# Editing a minibinder against a Treponema DUF2442 domain-containing protein

The target is a DUF2442 domain-containing protein from Treponema, possibly just one domain of it: MFKWAVTAVQPNPDFTLLITFAKGKKRLFDCKTIFNRKYAERLKDIDFFMKAKADHQTVMWTEDLDISPEFLYENSVKVK

The starting binder has 80 residues: MEVDEKFSSLEEIRRELGVDPATFAAMLERILPDDTGPLDRARFRAPDPETGEMRWYYATIQPLPAEGAYRLVAYLDTSN

Predicted starting complex, target first:
């Protein structure tokens, strides 16, 4: 299992994701940093964003809308 | 398969993944669109390098134009 495999996620109303990766490591990803990308357009809707789930080793909203776990890992900050 | 390596060409990546050219072209359309980075990943089937059993994998490709290279990240698809 790669270190960036996602096992759990908590979306927050400020458009951040508290993500649990392999070995229980927790990191915080600010999704606003990708809002300039067309791929992220639907994520700007807070009600839709809050439906994020951990599945298939990453954070998913639909079968066709997820974010690569290595991107989430490398562009997030460690939390205590 | 657990890969996080740089390659000098997309053809080297196709050979690394063990996918035929038509499958690889479809993957590239998902993970290398005109103006996006490595946010999205593509799912593909390939034989397990140790057992030969067909398995599902994910891959992303990040162009590294300053280096004339591509970063491939690929790993086994598992459900949570």
């Amino acid at each position: 299992m790669f270190k960036w495999a996602v096992t759990a996620v908590q979306p927050n109303p400020d458009f951040t994701l508290l993500i649990t990766f392999a070995k229980g490591k927790k990191r915080l990803f600010d999704c606003k940093t990708i809002f300039n990308r067309k791929y992220a357009e639907r994520l700007k809707d807070i009600d839709f964003f809050m439906k994020a789930k951990a599945d298939h080793q990453t954070v998913m909203w639909t079968e066709d809308l997820d974010i690569s776990p290595e991107f989430l890992y490398e562009n997030s900050v460690k939390v205590k | 398969m657990e890969v996080d390596e740089k390659f000098s060409s997309l053809e080297e990546i196709r050979r690394e993944l063990g996918v035929d050219p038509a499958t690889f072209a479809a993957m590239l359309e998902r993970i290398l669109p005109d103006d996006t980075g490595p946010l999205d990943r593509a799912r593909f089937r390939a034989p397990d390098p140790e057992t030969g059993e067909m398995r599902w994998y994910y891959a992303t490709i990040q162009p590294l134009p300053a280096e004339g290279a591509y970063r491939l990240v690929a790993y086994l698809d598992t459900s949570n």

The target site includes a largely hydrophobic patch (I34, R37, Y39, F71), a polar stretch (D55 to T58), N-terminal aromatics (F2, W4) and the acids D66, E70 and E74. The binder meets it with its strands, its tail and a loop around position 39.

All structures and binding effects here are computed, not measured. Each round edits the parent sequence, meaning the best design so far.

## Round 1: L to K at position 39, Y to E at position 58

The pair gives a large predicted loss, with no reliable binding pose. In the parent, binder L39 lies against target I34, R37, Y39 and F71, and binder Y58 against target H56. Charges plausibly suit both spots poorly, though either edit could be responsible.

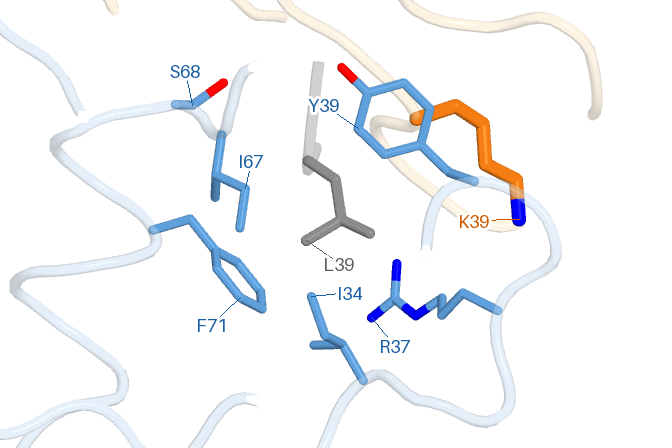
L to K at position 39, overlaid on the parent pose, with the old side chain gray, the new orange and target residues including I34, Y39 and F71 blue. These views use one predicted model apiece and draw its polar contacts as dashes; only those that persist from model to model count as bonds in the text.

## Round 2: D to A at position 4, Y to P at position 75

This variant ranks far lower and cannot be placed confidently. Binder D4 normally touches target W4, while binder Y75 rests on target F2, Q57 and P69. Proline removes that aromatic ring and may also distort the strand.

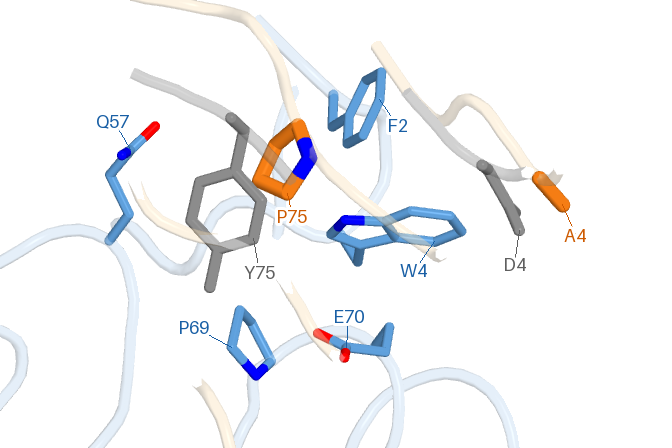
Y to P at position 75 and D to A at position 4, overlaid on the parent pose near target F2, W4 and P69.

## Round 3: T to S at position 36, Y to F at position 58

The result is a predicted gain, and both edits enter the parent sequence. Binder S36 grazes target R37, as threonine does, and now Y39 too. Binder F58 keeps the packing against target H56, so the hydroxyl seems dispensable. These similar contacts leave the gain unexplained.

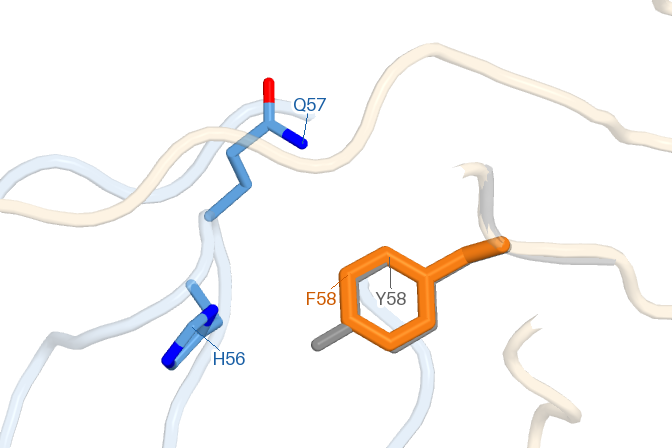
Y to F at position 58, beside target H56 and Q57.

## Round 4: R to G at position 41, L to Q at position 76

A large predicted loss follows, without a dependable pose. Glycine removes binder R41's salt bridge to target D66, its hydrogen bond to the H56 backbone and its packing on T58. Binder L76 bonds to target Q57 through its backbone, making the arginine the likelier cause, though it is not isolated.

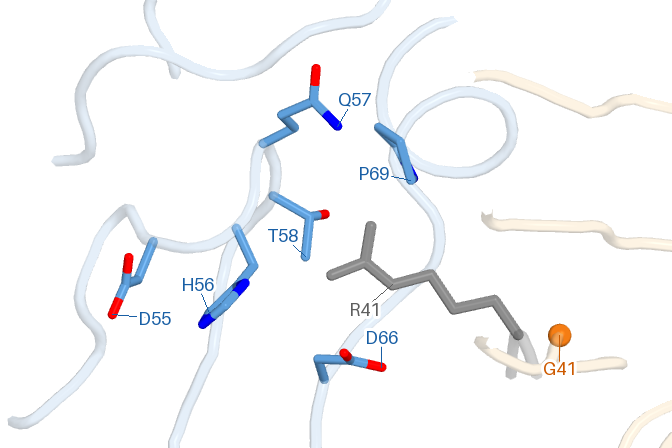
R to G at position 41, overlaid on the parent pose near target H56, T58 and D66.

## Round 5: L to Y at position 39, Y to R at position 75

The design ranks far lower, and its placement is uncertain. Tyrosine may be too bulky for leucine's spot by target I34 and F71, while arginine brings charge to the nonpolar target F2 and P69.

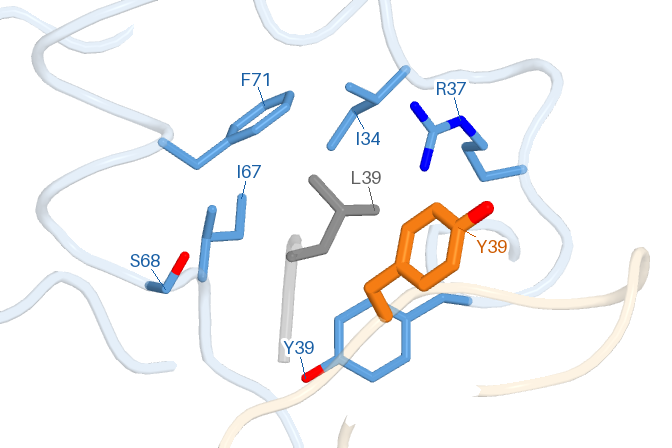
L to Y at position 39, overlaid on the parent pose near target I34, Y39 and F71.

## Round 6: L to S at position 76, N to W at position 80

The predicted loss is large, and no convincing complex emerges. In the parent, binder L76's backbone bonds to target Q57, and binder N80 hydrogen-bonds to target A54 and D55. Tryptophan might crowd that polar edge, but serine could also contribute.

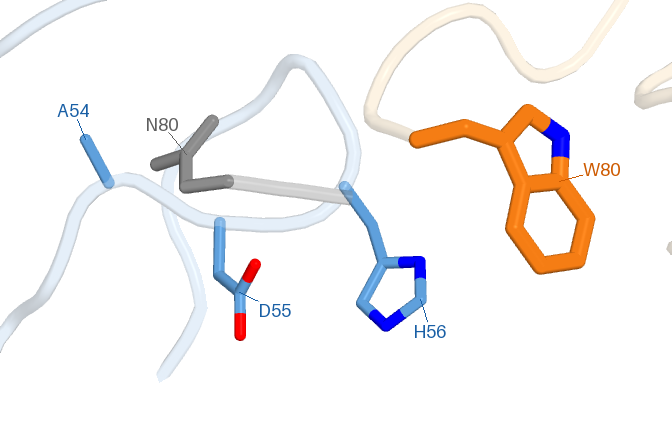
N to W at position 80, overlaid on the parent pose near target A54, D55 and H56.

## Round 7: T to L at position 78

This edit ranks lower. Leucine still touches target Q57, but a backbone hydrogen bond replaces the one from threonine's hydroxyl. Binder P38 also loses its backbone bond to target S68. A small polar side chain appears better suited beside the glutamine.

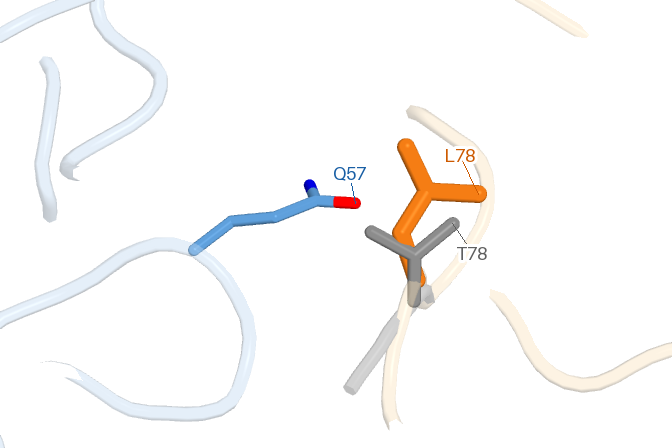
T to L at position 78, beside target Q57.

## Round 8: Q to H at position 62

Histidine brings a predicted loss. Binder Q62 has no consistent target contact, whereas H62 touches and hydrogen-bonds to target E70, and binder T78 adds a backbone bond to target Q57. The added contacts do not explain the drop.

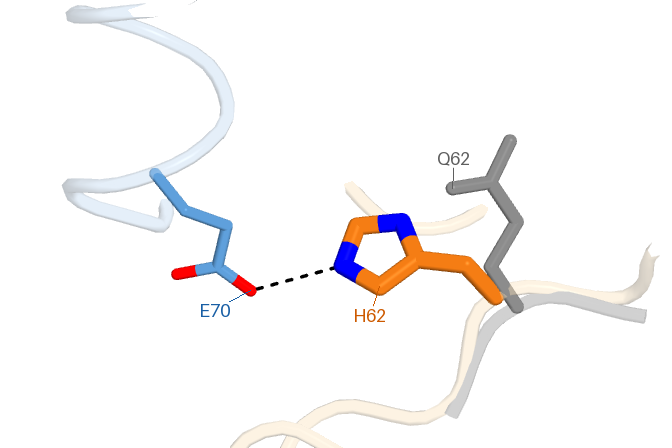
Q to H at position 62, beside target E70.

## Round 9: R to L at position 41, Y to R at position 75

Together these rank far lower, leaving no trustworthy pose. Leucine cannot replace binder R41's salt bridge to target D66, and arginine removes the ring lying on target F2 and P69. Either loss might suffice.

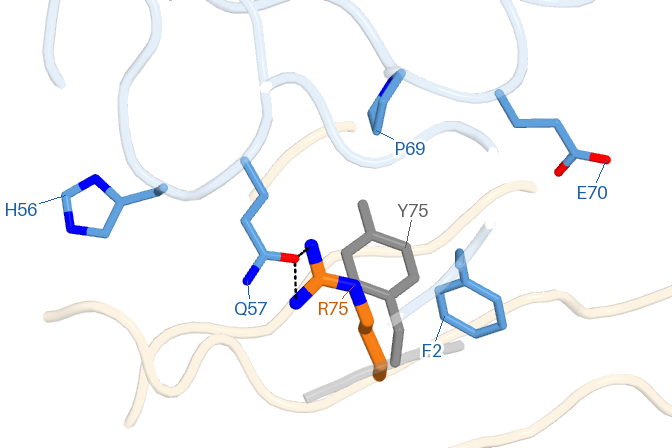
Y to R at position 75, with target F2, Q57 and P69.

## Round 10: F to L at position 58

This single edit causes a large predicted loss. Leucine hardly reaches target H56, where phenylalanine packs. Binder Y75 also loses target P69, while binder R41 gains contact with target S68 and P69. Hydrophobicity alone seems insufficient here: the histidine probably favors a flat aromatic partner.

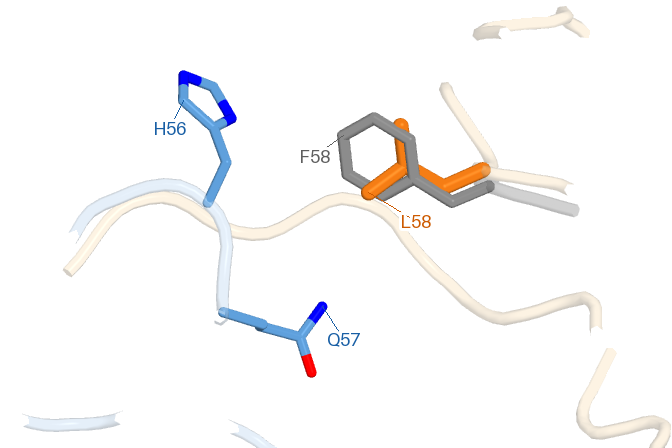
F to L at position 58, near target H56 and Q57.

## Round 11: L to D at position 76

Aspartate ranks higher and joins the parent sequence. The backbone bond to target Q57 persists, and binder V73 loses its packing on target W4, so the contacts offer no clear explanation. The side chain may face solvent, where a charge is comfortable.

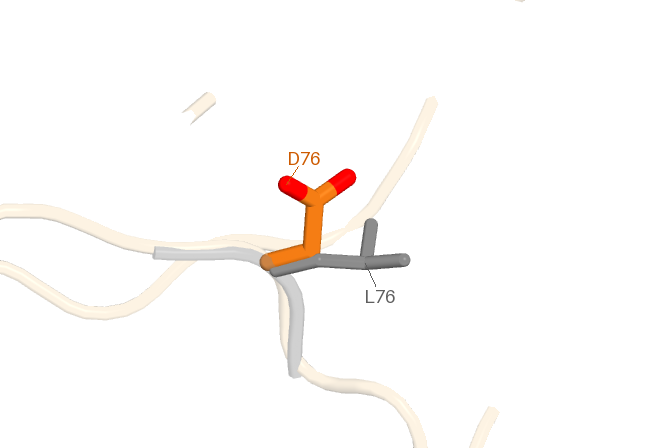
L to D at position 76, with no target residue near enough to draw.

## Round 12: E to M at position 2, P to T at position 38

The outcome is a large predicted loss, with the pose unresolved. In the parent, binder E2 leans on target F2, while binder P38 touches target F71 and bonds through its backbone to S68. Losing proline may loosen the loop, though the edits are not separated.

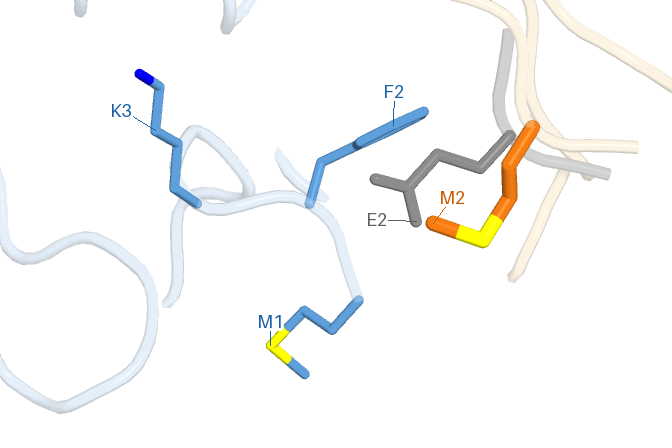
E to M at position 2, with target M1, F2 and K3.

## Round 13: L to V at position 39, D to Y at position 77

The variant ranks far lower and finds no reliable placement. Valine is shorter than leucine and may underfill the patch around target I34 and F71. Tyrosine meanwhile replaces binder D77, a hydrogen-bond partner of target H56.

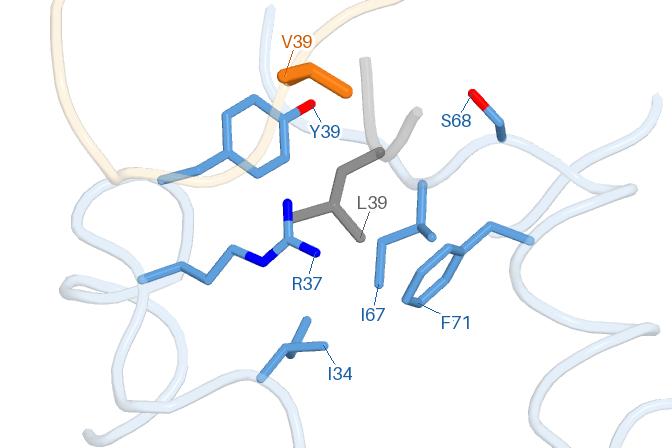
L to V at position 39, overlaid on the parent pose near target I34, Y39 and F71.

## Round 14: G to T at position 37, D to A at position 40

This pair yields a predicted gain and is carried forward. Unlike glycine, binder T37 packs against target F71 and makes a backbone bond to target R37. Binder A40 still touches target Y39, giving up a hydrogen bond but removing a negative charge near target D66.

Binder R30 now bonds to target Y39 and forms a salt bridge with D66, while binder D35 loses its contacts with target R37 and binder P38 its bond to target S68. Added packing and relieved repulsion could both contribute.

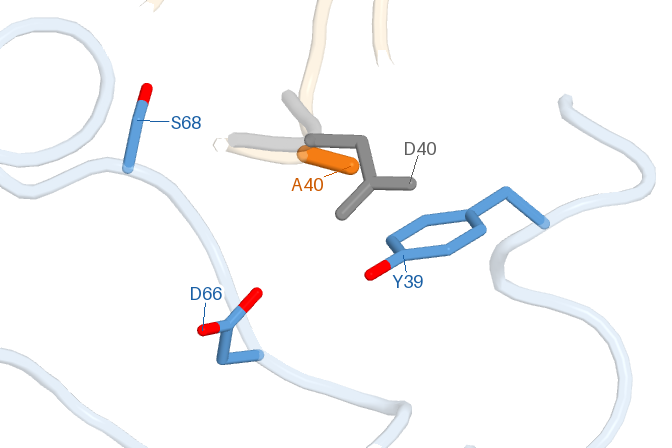
D to A at position 40, near target Y39, D66 and S68.

## Round 15: R to L at position 71

Leucine ranks far lower. Binder R71's salt bridge to target E74 gives way to a glancing contact with E70. Binder D4, T60 and V73 also lose contacts with target W4, E70 and F2, respectively. The charge pair probably helps seat this side of the sheet.

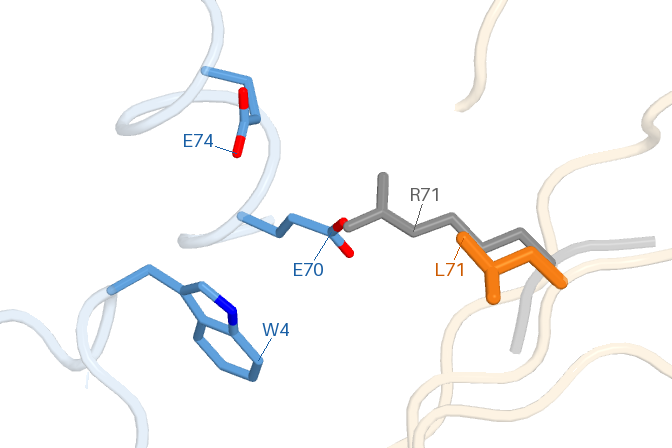
R to L at position 71, near target W4, E70 and E74.

## Round 16: S to E at position 36, V to Y at position 73

Here the prediction is a large loss. Binder E36 only brushes target R37, where serine packs. Binder V73 fits against target F2, W4 and E70, but tyrosine merely skims E70, suggesting it is too large. Binder D4's packing, R30's bond to target Y39 and R71's salt bridge also disappear. Neither edit can be blamed alone.

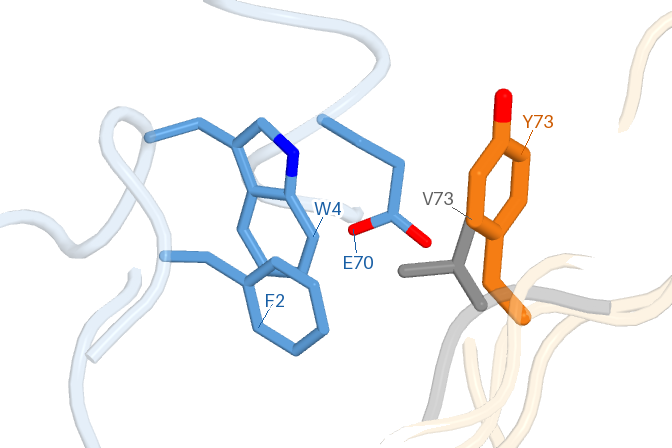
V to Y at position 73, near target F2, W4 and E70.

## Round 17: F to L at position 58, R to F at position 71

The combination ranks far lower, with no credible pose. It removes both the ring against target H56 and the charge paired with target E74, consistent with the separate losses in rounds 10 and 15.

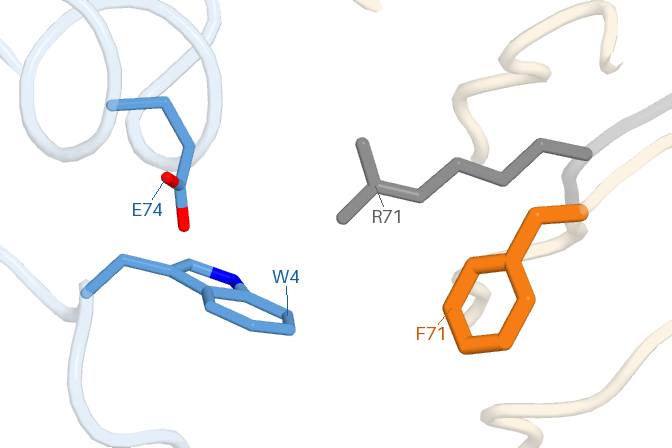
R to F at position 71, with target W4 and E74.

## The final design and what the target wants

The best design comes from round 14: MEVDEKFSSLEEIRRELGVDPATFAAMLERILPDDSTPLARARFRAPDPETGEMRWYFATIQPLPAEGAYRLVAYDDTSN

It ranks far higher than the start, has a confidently predicted interface, and carries the new residues S36, T37, A40, F58 and D76.

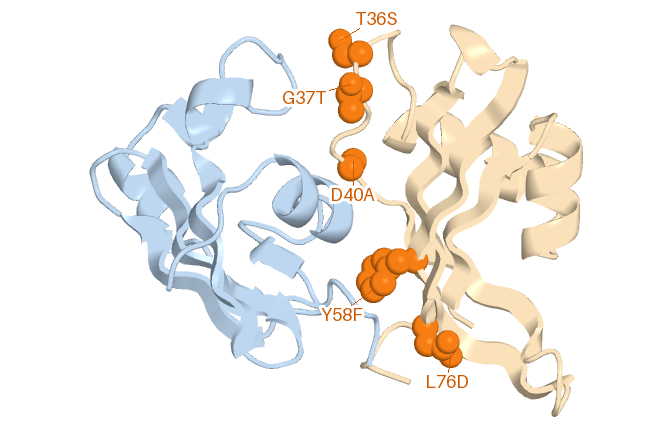
The final complex, with the target pale blue, the binder pale orange and changed side chains as orange spheres.

The predictions most clearly favor an aromatic ring at binder position 58 against target H56 and a positive side chain at 71 opposite target E74. Single edits also favor threonine over leucine at 78, aspartate over leucine at 76 and glutamine over histidine at 62.

Paired edits give less direct support for keeping binder L39 on the hydrophobic patch, R41 beside target D66, and compact V73 and aromatic Y75 around target F2. In the binder loop, the predictions favor T37 together with a small, neutral residue at 40.

They argue against placing an acid next to target D66, putting charge into nonpolar contacts, resizing well-packed side chains or trading salt bridges for hydrophobic residues.